Interviewer: The target is an LGFP repeat-containing protein from Microbacterium, possibly a single domain of it: QYPTGPVVCGKLQDGCYQNFQGGAISWTESTGAWETHGVIRTYWRAQDFERGEMGYPTGAVKQMSDAAEQSFQGGTARWDAQTDSVSLIR

The starting minibinder is: MITEEEVKEALKNMYKAFISGEKEKAINIILELLSAFSSAEFAAMILSLAGFVAEGDPSDPKAVKKFKKMLDEVEKELIEEVKKKEQ

A model of the two together, with the target as the first chain:
């Protein structure tokens, strides 16, 4: 469980974010604002958030019948229902 | 370009959504506002509304009053920015 805190700015690429119990909204001037939550956000955290190779989110979650995807600066995070795992597609 | 009227309507709808407990609707309005303003200062201001919407208790009169005050302050700043860009 993440505690809710104030808006944090001054991150890489002059990014800002606001955490809440169900996820977070991350913003940069170039990417715009996108919400992350669930298994894709857990994966992003494991990849060191914006500091890692994924960078910031660049789109909304795209839900499919057997997968979910969300684009990031460094690639697309894809959850696969068959394997119940998330990977980064470049 | 977002207009002064569109900013006022968005914040009014966000308030209505919050007091009705429709937090997802309020968050979606916040995301739309973030797409209309492109600086870290305005992004931080608008994002602070998301934190309050997510965690605030719409049945608590003190929370509702505080949210309304936050919305009024944000409205003033966003309207000033819209007017400046219309020059």
């Amino acid at each position: 469980q993440y505690p809710t805190g104030p808006v944090v700015c001054g991150k890489l690429q002059d990014g800002c974010y606001q955490n809440f119990q169900g996820g977070a909204i991350s913003w940069t001037e170039s990417t715009g604002a996108w919400e992350t939550h669930g298994v894709i956000r857990t994966y992003w955290r494991a990849q060191d958030f914006e500091r890692g190779e994924m960078g910031y989110p660049t789109g909304a979650v795209k839900q499919m019948s057997d997968a979910a995807e969300q684009s990031f600066q460094g690639g697309t995070a894809r959850w696969d229902a068959q394997t119940d795992s998330v990977s980064l597609i470049r | 370009m977002i207009t002064e009227e569109e900013v006022k309507e968005a914040l009014k709808n966000m308030y209505k959504a919050f007091i009705s407990g429709e937090k997802e609707k309020a968050i979606n309005i916040i995301l739309e506002l973030l797409s209309a303003f492109s600086s870290a200062e305005f992004a931080a201001m608008i994002l602070s509304l998301a934190g309050f919407v997510a965690e605030g208790d719409p049945s608590d009169p003190k929370a509702v009053k505080k949210f309304k005050k936050m919305l009024d302050e944000v409205e003033k700043e966003l309207i000033e920015e819209v007017k400046k860009k219309e020059q």

Designer: All structures here are computed, and every change in binding reflects a model's assessment of the interface, not a measurement.

Interviewer: The first step is I30->V + S48->Q + E55->D on the binder. What do the old residues touch?

Designer: That is unknown, since the starting design has no reliable placement. The edits are predicted to be helpful and are kept. In helix 3, Q48 rests on the target's V7, while D55 meets P3, F20 and Q21 and hydrogen-bonds to the T4 and Q21 backbone. V30 makes no lasting contact. Short aspartate may suit that backbone, though the edits share the credit.

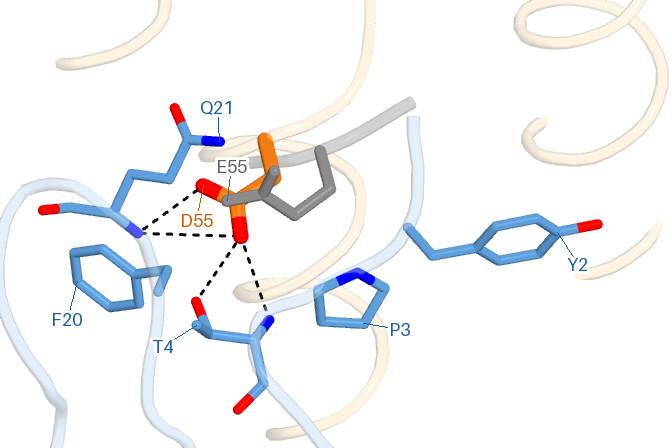
E55->D near target T4, F20 and Q21, with the old side chain gray, the new one orange and target residues blue. Dashes in these pictures mark polar contacts in a single prediction; some don't hold up in repeat predictions, and the text doesn't count them.

Interviewer: What about L31->M + Q48->F?

Designer: L31, in helix 2, lies against the target's I25 and A33, and Q48 against V7. Predicted binding is much weaker than for the best design so far, and the placement becomes uncertain. Either leucine's branched shape or glutamine's polarity could matter.

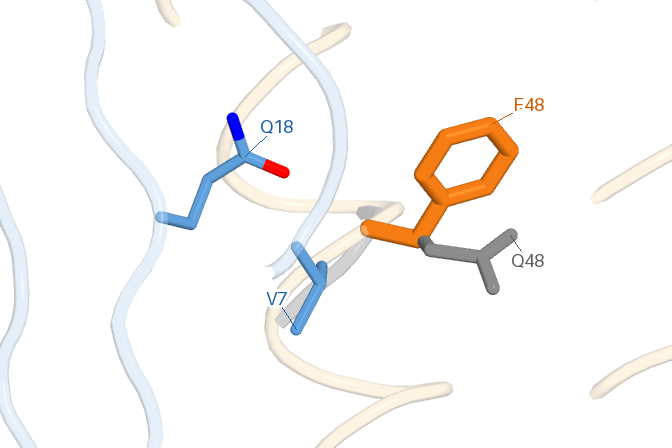
Q48->F overlaid on the earlier design's pose, beside target V7 and Q18.

Interviewer: And I27->L + S38->K?

Designer: I27 grazes the target's I25, and loop residue S38 skims W27 and E29. The variant outperforms in silico and becomes the best design so far. Both contacts stay faint, so they don't explain the gain.

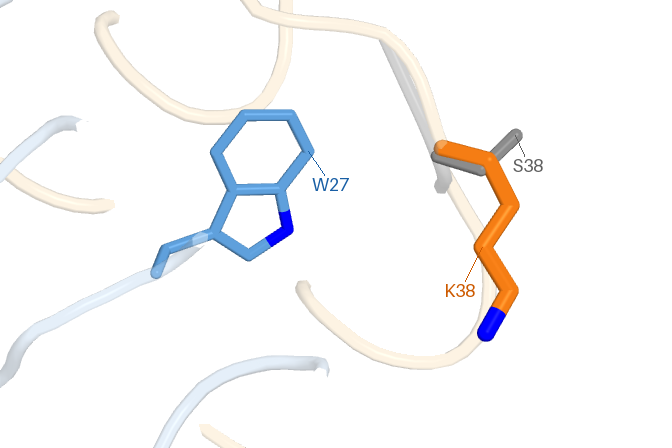
S38->K beside target W27.

Interviewer: How does A44->K + Q48->H + F52->T fare?

Designer: Along helix 3, A44 brushes the target's V7 and C9, Q48 brushes V7 and Q18, and F52 covers P3. This is expected to hurt badly. K44 and H48 press closer to V7, but T52 leaves P3, and D55 loses its hydrogen bond to T4. The helix may sit less well despite the added contact.

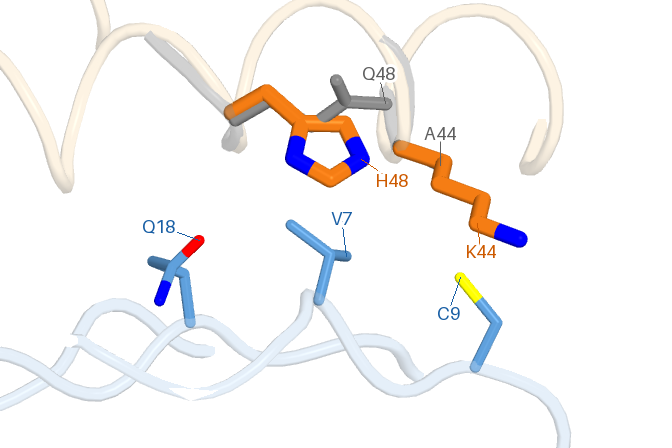
Q48->H + A44->K near target V7, C9 and Q18.

Interviewer: Next is L34->F + K38->R + Q48->E.

Designer: L34 rests on the target's A33, while K38 lightly meets W27 and E29, and Q48 V7 and Q18. The result is expected to be a far weaker binder, with no dependable placement. A rigid ring at 34 or a negative charge at 48 might fit poorly.

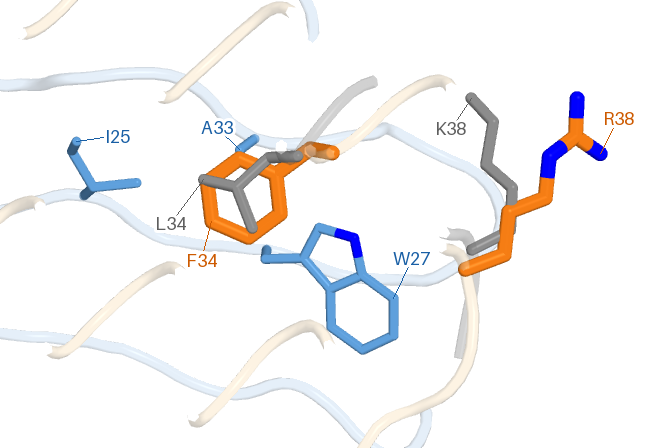
L34->F + K38->R near target I25, W27 and A33.

Interviewer: What happens with A63->F + F67->L?

Designer: Both sit in helix 4, without steady target contact. The pair is predicted to be very harmful. The new residues also stay clear, yet L31 loses the target's A33, L47 loses Q18, and D55 its bond to T4, despite new contacts from L34 and K38. Repacking within the binder may shift its binding helices.

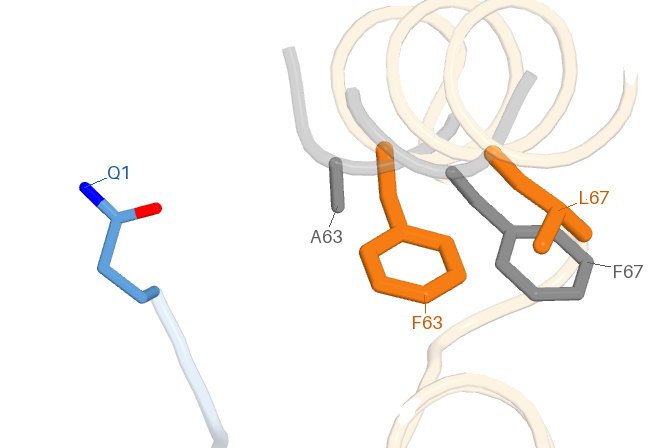
A63->F + F67->L, with target Q1.

Interviewer: And L47->V + D60->E?

Designer: L47 nestles among the target's V7, C16, Y17, Q18 and I25, whereas loop residue D60 has no regular partner. The variant underperforms severely in silico and cannot be placed reliably. Valine is probably too short to fill leucine's site.

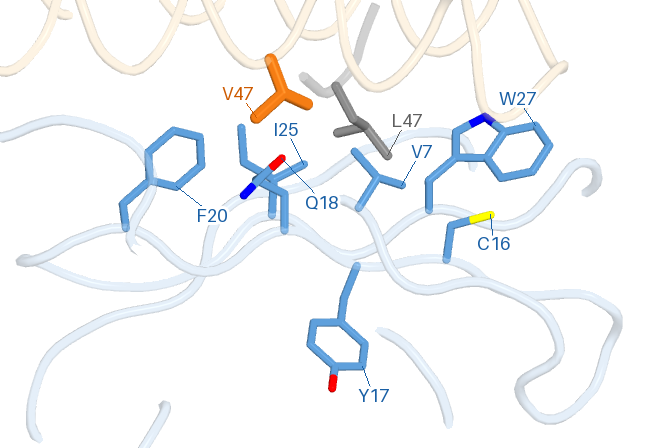
L47->V among target V7, C16, Y17, Q18 and I25.

Interviewer: What of L31->R + A40->S + D55->Q?

Designer: L31 contacts the target's I25 and A33, and A40 contacts W27. D55 lies on P3, F20 and Q21, hydrogen-bonding to T4 and the Q21 backbone. Predicted binding is far weaker, with no settled pose. Arginine brings charge to a greasy patch, and glutamine may overreach aspartate's partners.

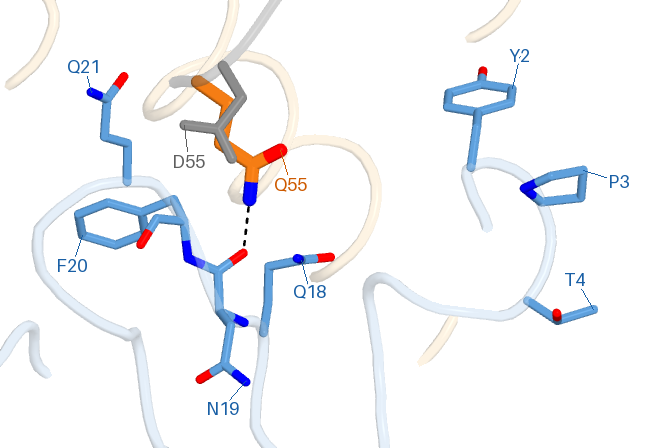
D55->Q near target T4, F20 and Q21.

Interviewer: Now A43->I + L47->F + D55->G.

Designer: A43 leans on the target's W27, L47 fills the site between V7 and I25, and D55 bonds to T4 and Q21. These edits are expected to hurt greatly, and the pose becomes unclear. The larger side chains may crowd the surface, while glycine has no side chain to hydrogen-bond with.

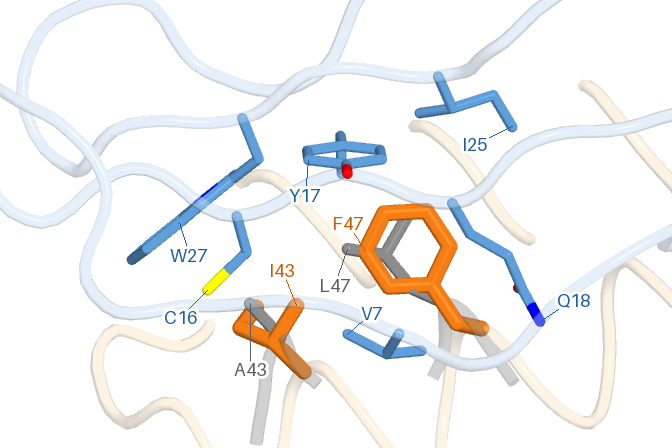
L47->F + A43->I near target V7, I25 and W27.

Interviewer: How about S39->D + Q48->F + A50->Y?

Designer: All have glancing target contacts: S39 with W27, Q48 with V7 and Q18, and A50 with I25. This is expected to be a much weaker binder, lacking a trustworthy placement. Light contact need not mean spare room, and the rings may be too bulky.

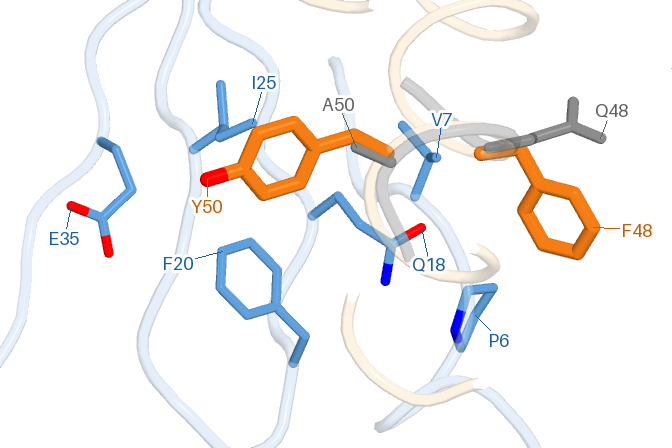
Q48->F + A50->Y overlaid on the earlier design's pose, near target V7, F20 and I25.

Interviewer: And A40->S + L47->A?

Designer: A40 touches the target's W27, and L47 spans V7, C16, Y17, Q18 and I25. The combination is predicted to be highly harmful, leaving no clear pose. Both smaller and larger residues at 47 now accompany steep losses, suggesting a close fit for leucine, although none is tested alone.

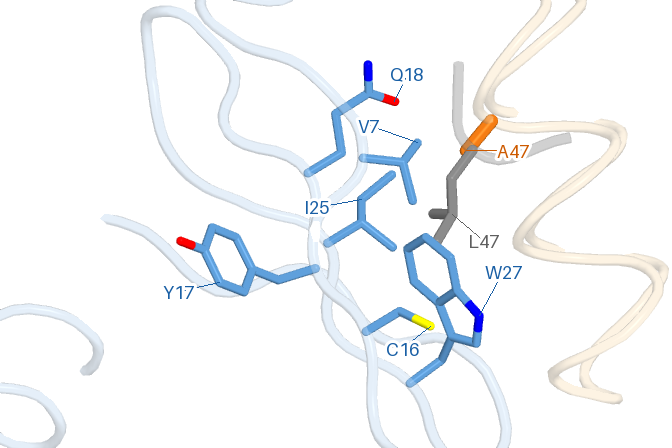
L47->A among target V7, C16, Q18 and I25.

Interviewer: What does A40->K + A44->M do?

Designer: A40 sits on the target's W27, and A44 just reaches V7 and C9. Predicted binding is stronger, so both edits carry forward. K40 stretches across C9, C16 and W27 to form a salt bridge with D14. M44 settles on C9, and the binder's L27 gains F20. Long, flexible chains seem to suit this patch, with lysine supplying both a greasy stem and a complementary charge.

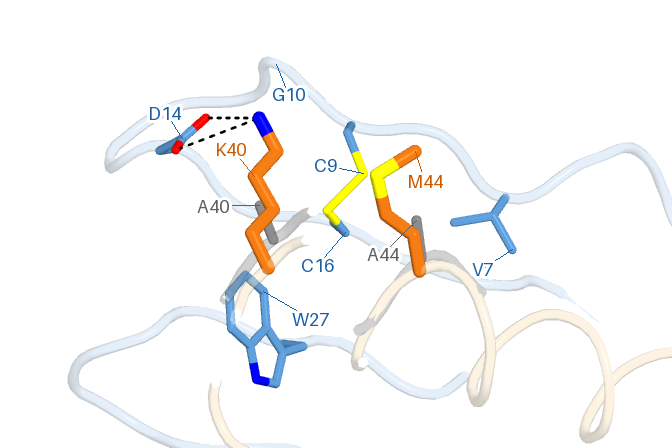
A40->K + A44->M near target C9, D14, C16 and W27.

Interviewer: Then L31->M + D55->S + D57->N?

Designer: L31 meets the target's I25 and A33, and D55 lies on F20 while bonding to T4 and Q21. Loop residue D57 has no stable contact. The variant underperforms heavily in silico. M31 adds W34 and N57 stays clear, but S55 touches only P3. Losing aspartate's hydrogen bonds is a plausible cause.

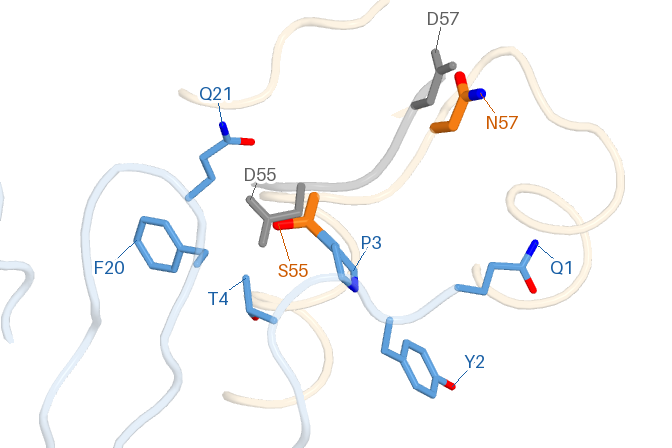
D55->S + D57->N near target P3, T4, F20 and Q21.

Interviewer: What about L31->M + Q48->Y?

Designer: L31 rests on the target's I25 and A33, and Q48 skims V7 and Q18. This is expected to hurt. M31 again adds W34, and Y48 reaches Y2 and V7, so the broader contacts don't explain the decline.

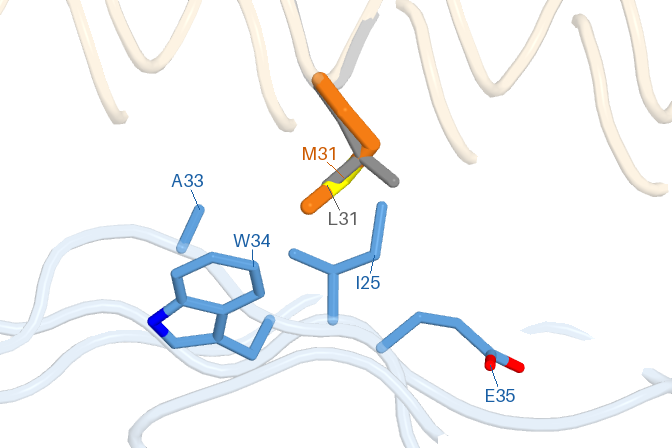
L31->M beside target I25, A33 and W34.

Interviewer: And I46->L + G56->N + E77->V?

Designer: They lie in helix 3, a loop and helix 4, and none consistently touches the target. Predicted binding is much weaker. The replacements gain no contacts, and L27 loses the target's F20. The effect may be indirect, perhaps because glycine permits a particular turn after D55.

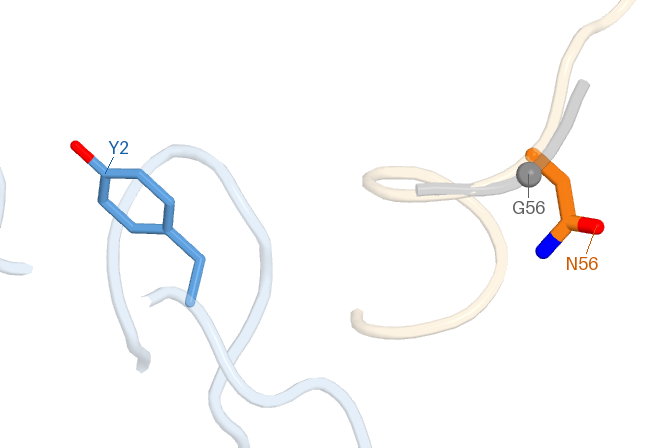
G56->N, with target Y2.

Interviewer: How does L34->M + S39->N + F52->P fare?

Designer: L34 touches the target's A33, S39 grazes W27, and F52 covers Y2 and P3. The edits are expected to help, and this becomes the best design so far. M34 reaches both W27 and A33, while N39 and P52 have no steady contact. M44 gains C16 and W27, and L47 gains Y17, though K40 leaves C16. Better enclosure of W27 may explain it. Proline usually disrupts helices, and its own effect is unresolved.

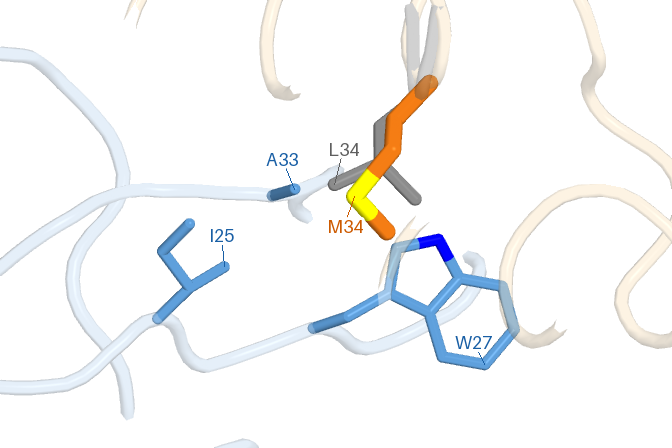
L34->M near target I25, W27 and A33.

Interviewer: Next, K38->R + A50->Q.

Designer: K38 brushes the target's W27, and A50 sits against F20. The pair is predicted to be very harmful. R38 hydrogen-bonds to the E29 backbone, Q50 meets F20 and I25, and M34 and S35 add backbone bonds. However, L27 loses F20, and L47 loses V7 and Y17. Extra bulk at 50 may lift the central helix, which would also fit the tyrosine result.

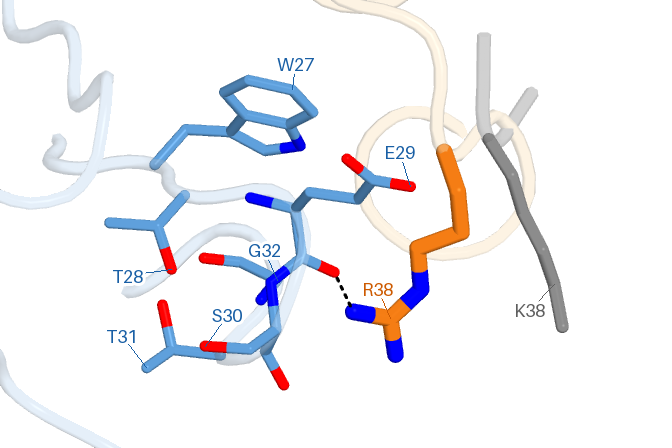
K38->R near target W27 and E29.

Interviewer: And S35->N + F67->L?

Designer: Neither S35, in helix 2, nor F67 has a lasting target contact. The edits are predicted to be harmless but bring no gain, so they are not kept. N35 bonds to the target's A33 backbone, G51 bonds to Q18, and M34 gains I25, but K40 loses its salt bridge with D14. These may cancel out. With L67 tolerated here, F63 becomes the likelier cause of the earlier helix 4 loss.

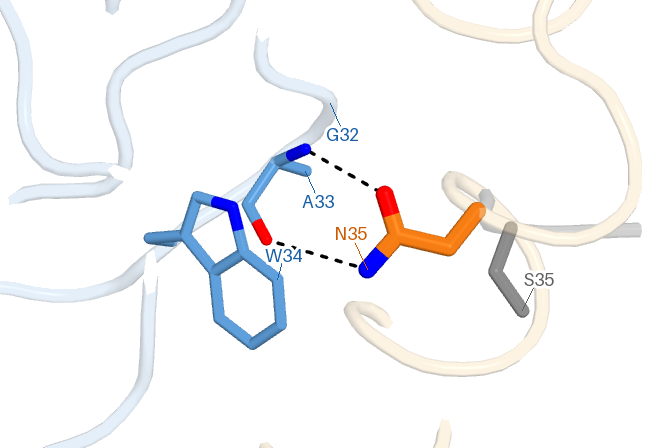
S35->N near target G32, A33 and W34.

Interviewer: What about A10->S + L31->V + P52->F?

Designer: L31 lies on the target's I25, A33 and W34, while P52 and helix 1's A10 make no steady contact. The variant is expected to be a weaker binder. F52 regains P3 and S10 stays away, but V31 only skims leucine's partners, probably because it is shorter.

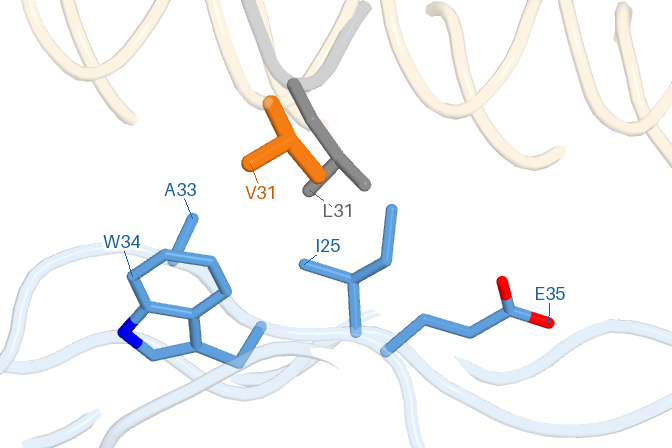
L31->V beside target I25, A33 and W34.

Interviewer: Which design comes out best overall?

Designer: The one from the L34->M + S39->N + F52->P step. Its predicted binding is far stronger than the starting design's, with a confidently modelled interface: MITEEEVKEALKNMYKAFISGEKEKALNIVLELMSAFKNKEFAMMILQLAGPVADGDPSDPKAVKKFKKMLDEVEKELIEEVKKKEQ

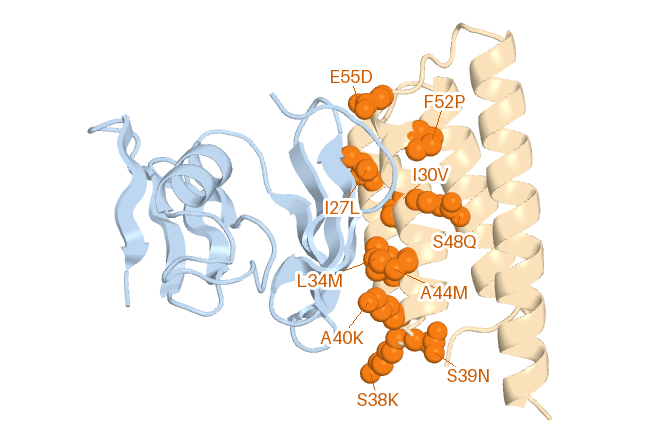
The final complex, with the target pale blue, the binder pale orange and side chains that differ from the start as orange spheres.

Interviewer: What does this target want from a binder?

Designer: The predictions favor nonpolar side chains from helices 2 and 3 covering the target's strands. Binder L47 sits centrally on V7, Y17, Q18 and I25, with L31 on I25, A33 and W34, and L27 on F20. Flexible M34 and M44 flank the target's W27, while small alanines fit at 43 against W27 and at 50 and 54 against F20.

At the edges, they favor lysine at 40 to pair with the target's D14, and aspartate at 55 to bond with the Q21 backbone. Glutamine is the safest choice at 48.

They disfavor resizing L47, replacing L31 or D55, aromatic rings at 48, and bulk at 43, 50 or 63. Since the edits come in groups, these preferences are inferences, and added contacts alone do not ensure stronger predicted binding.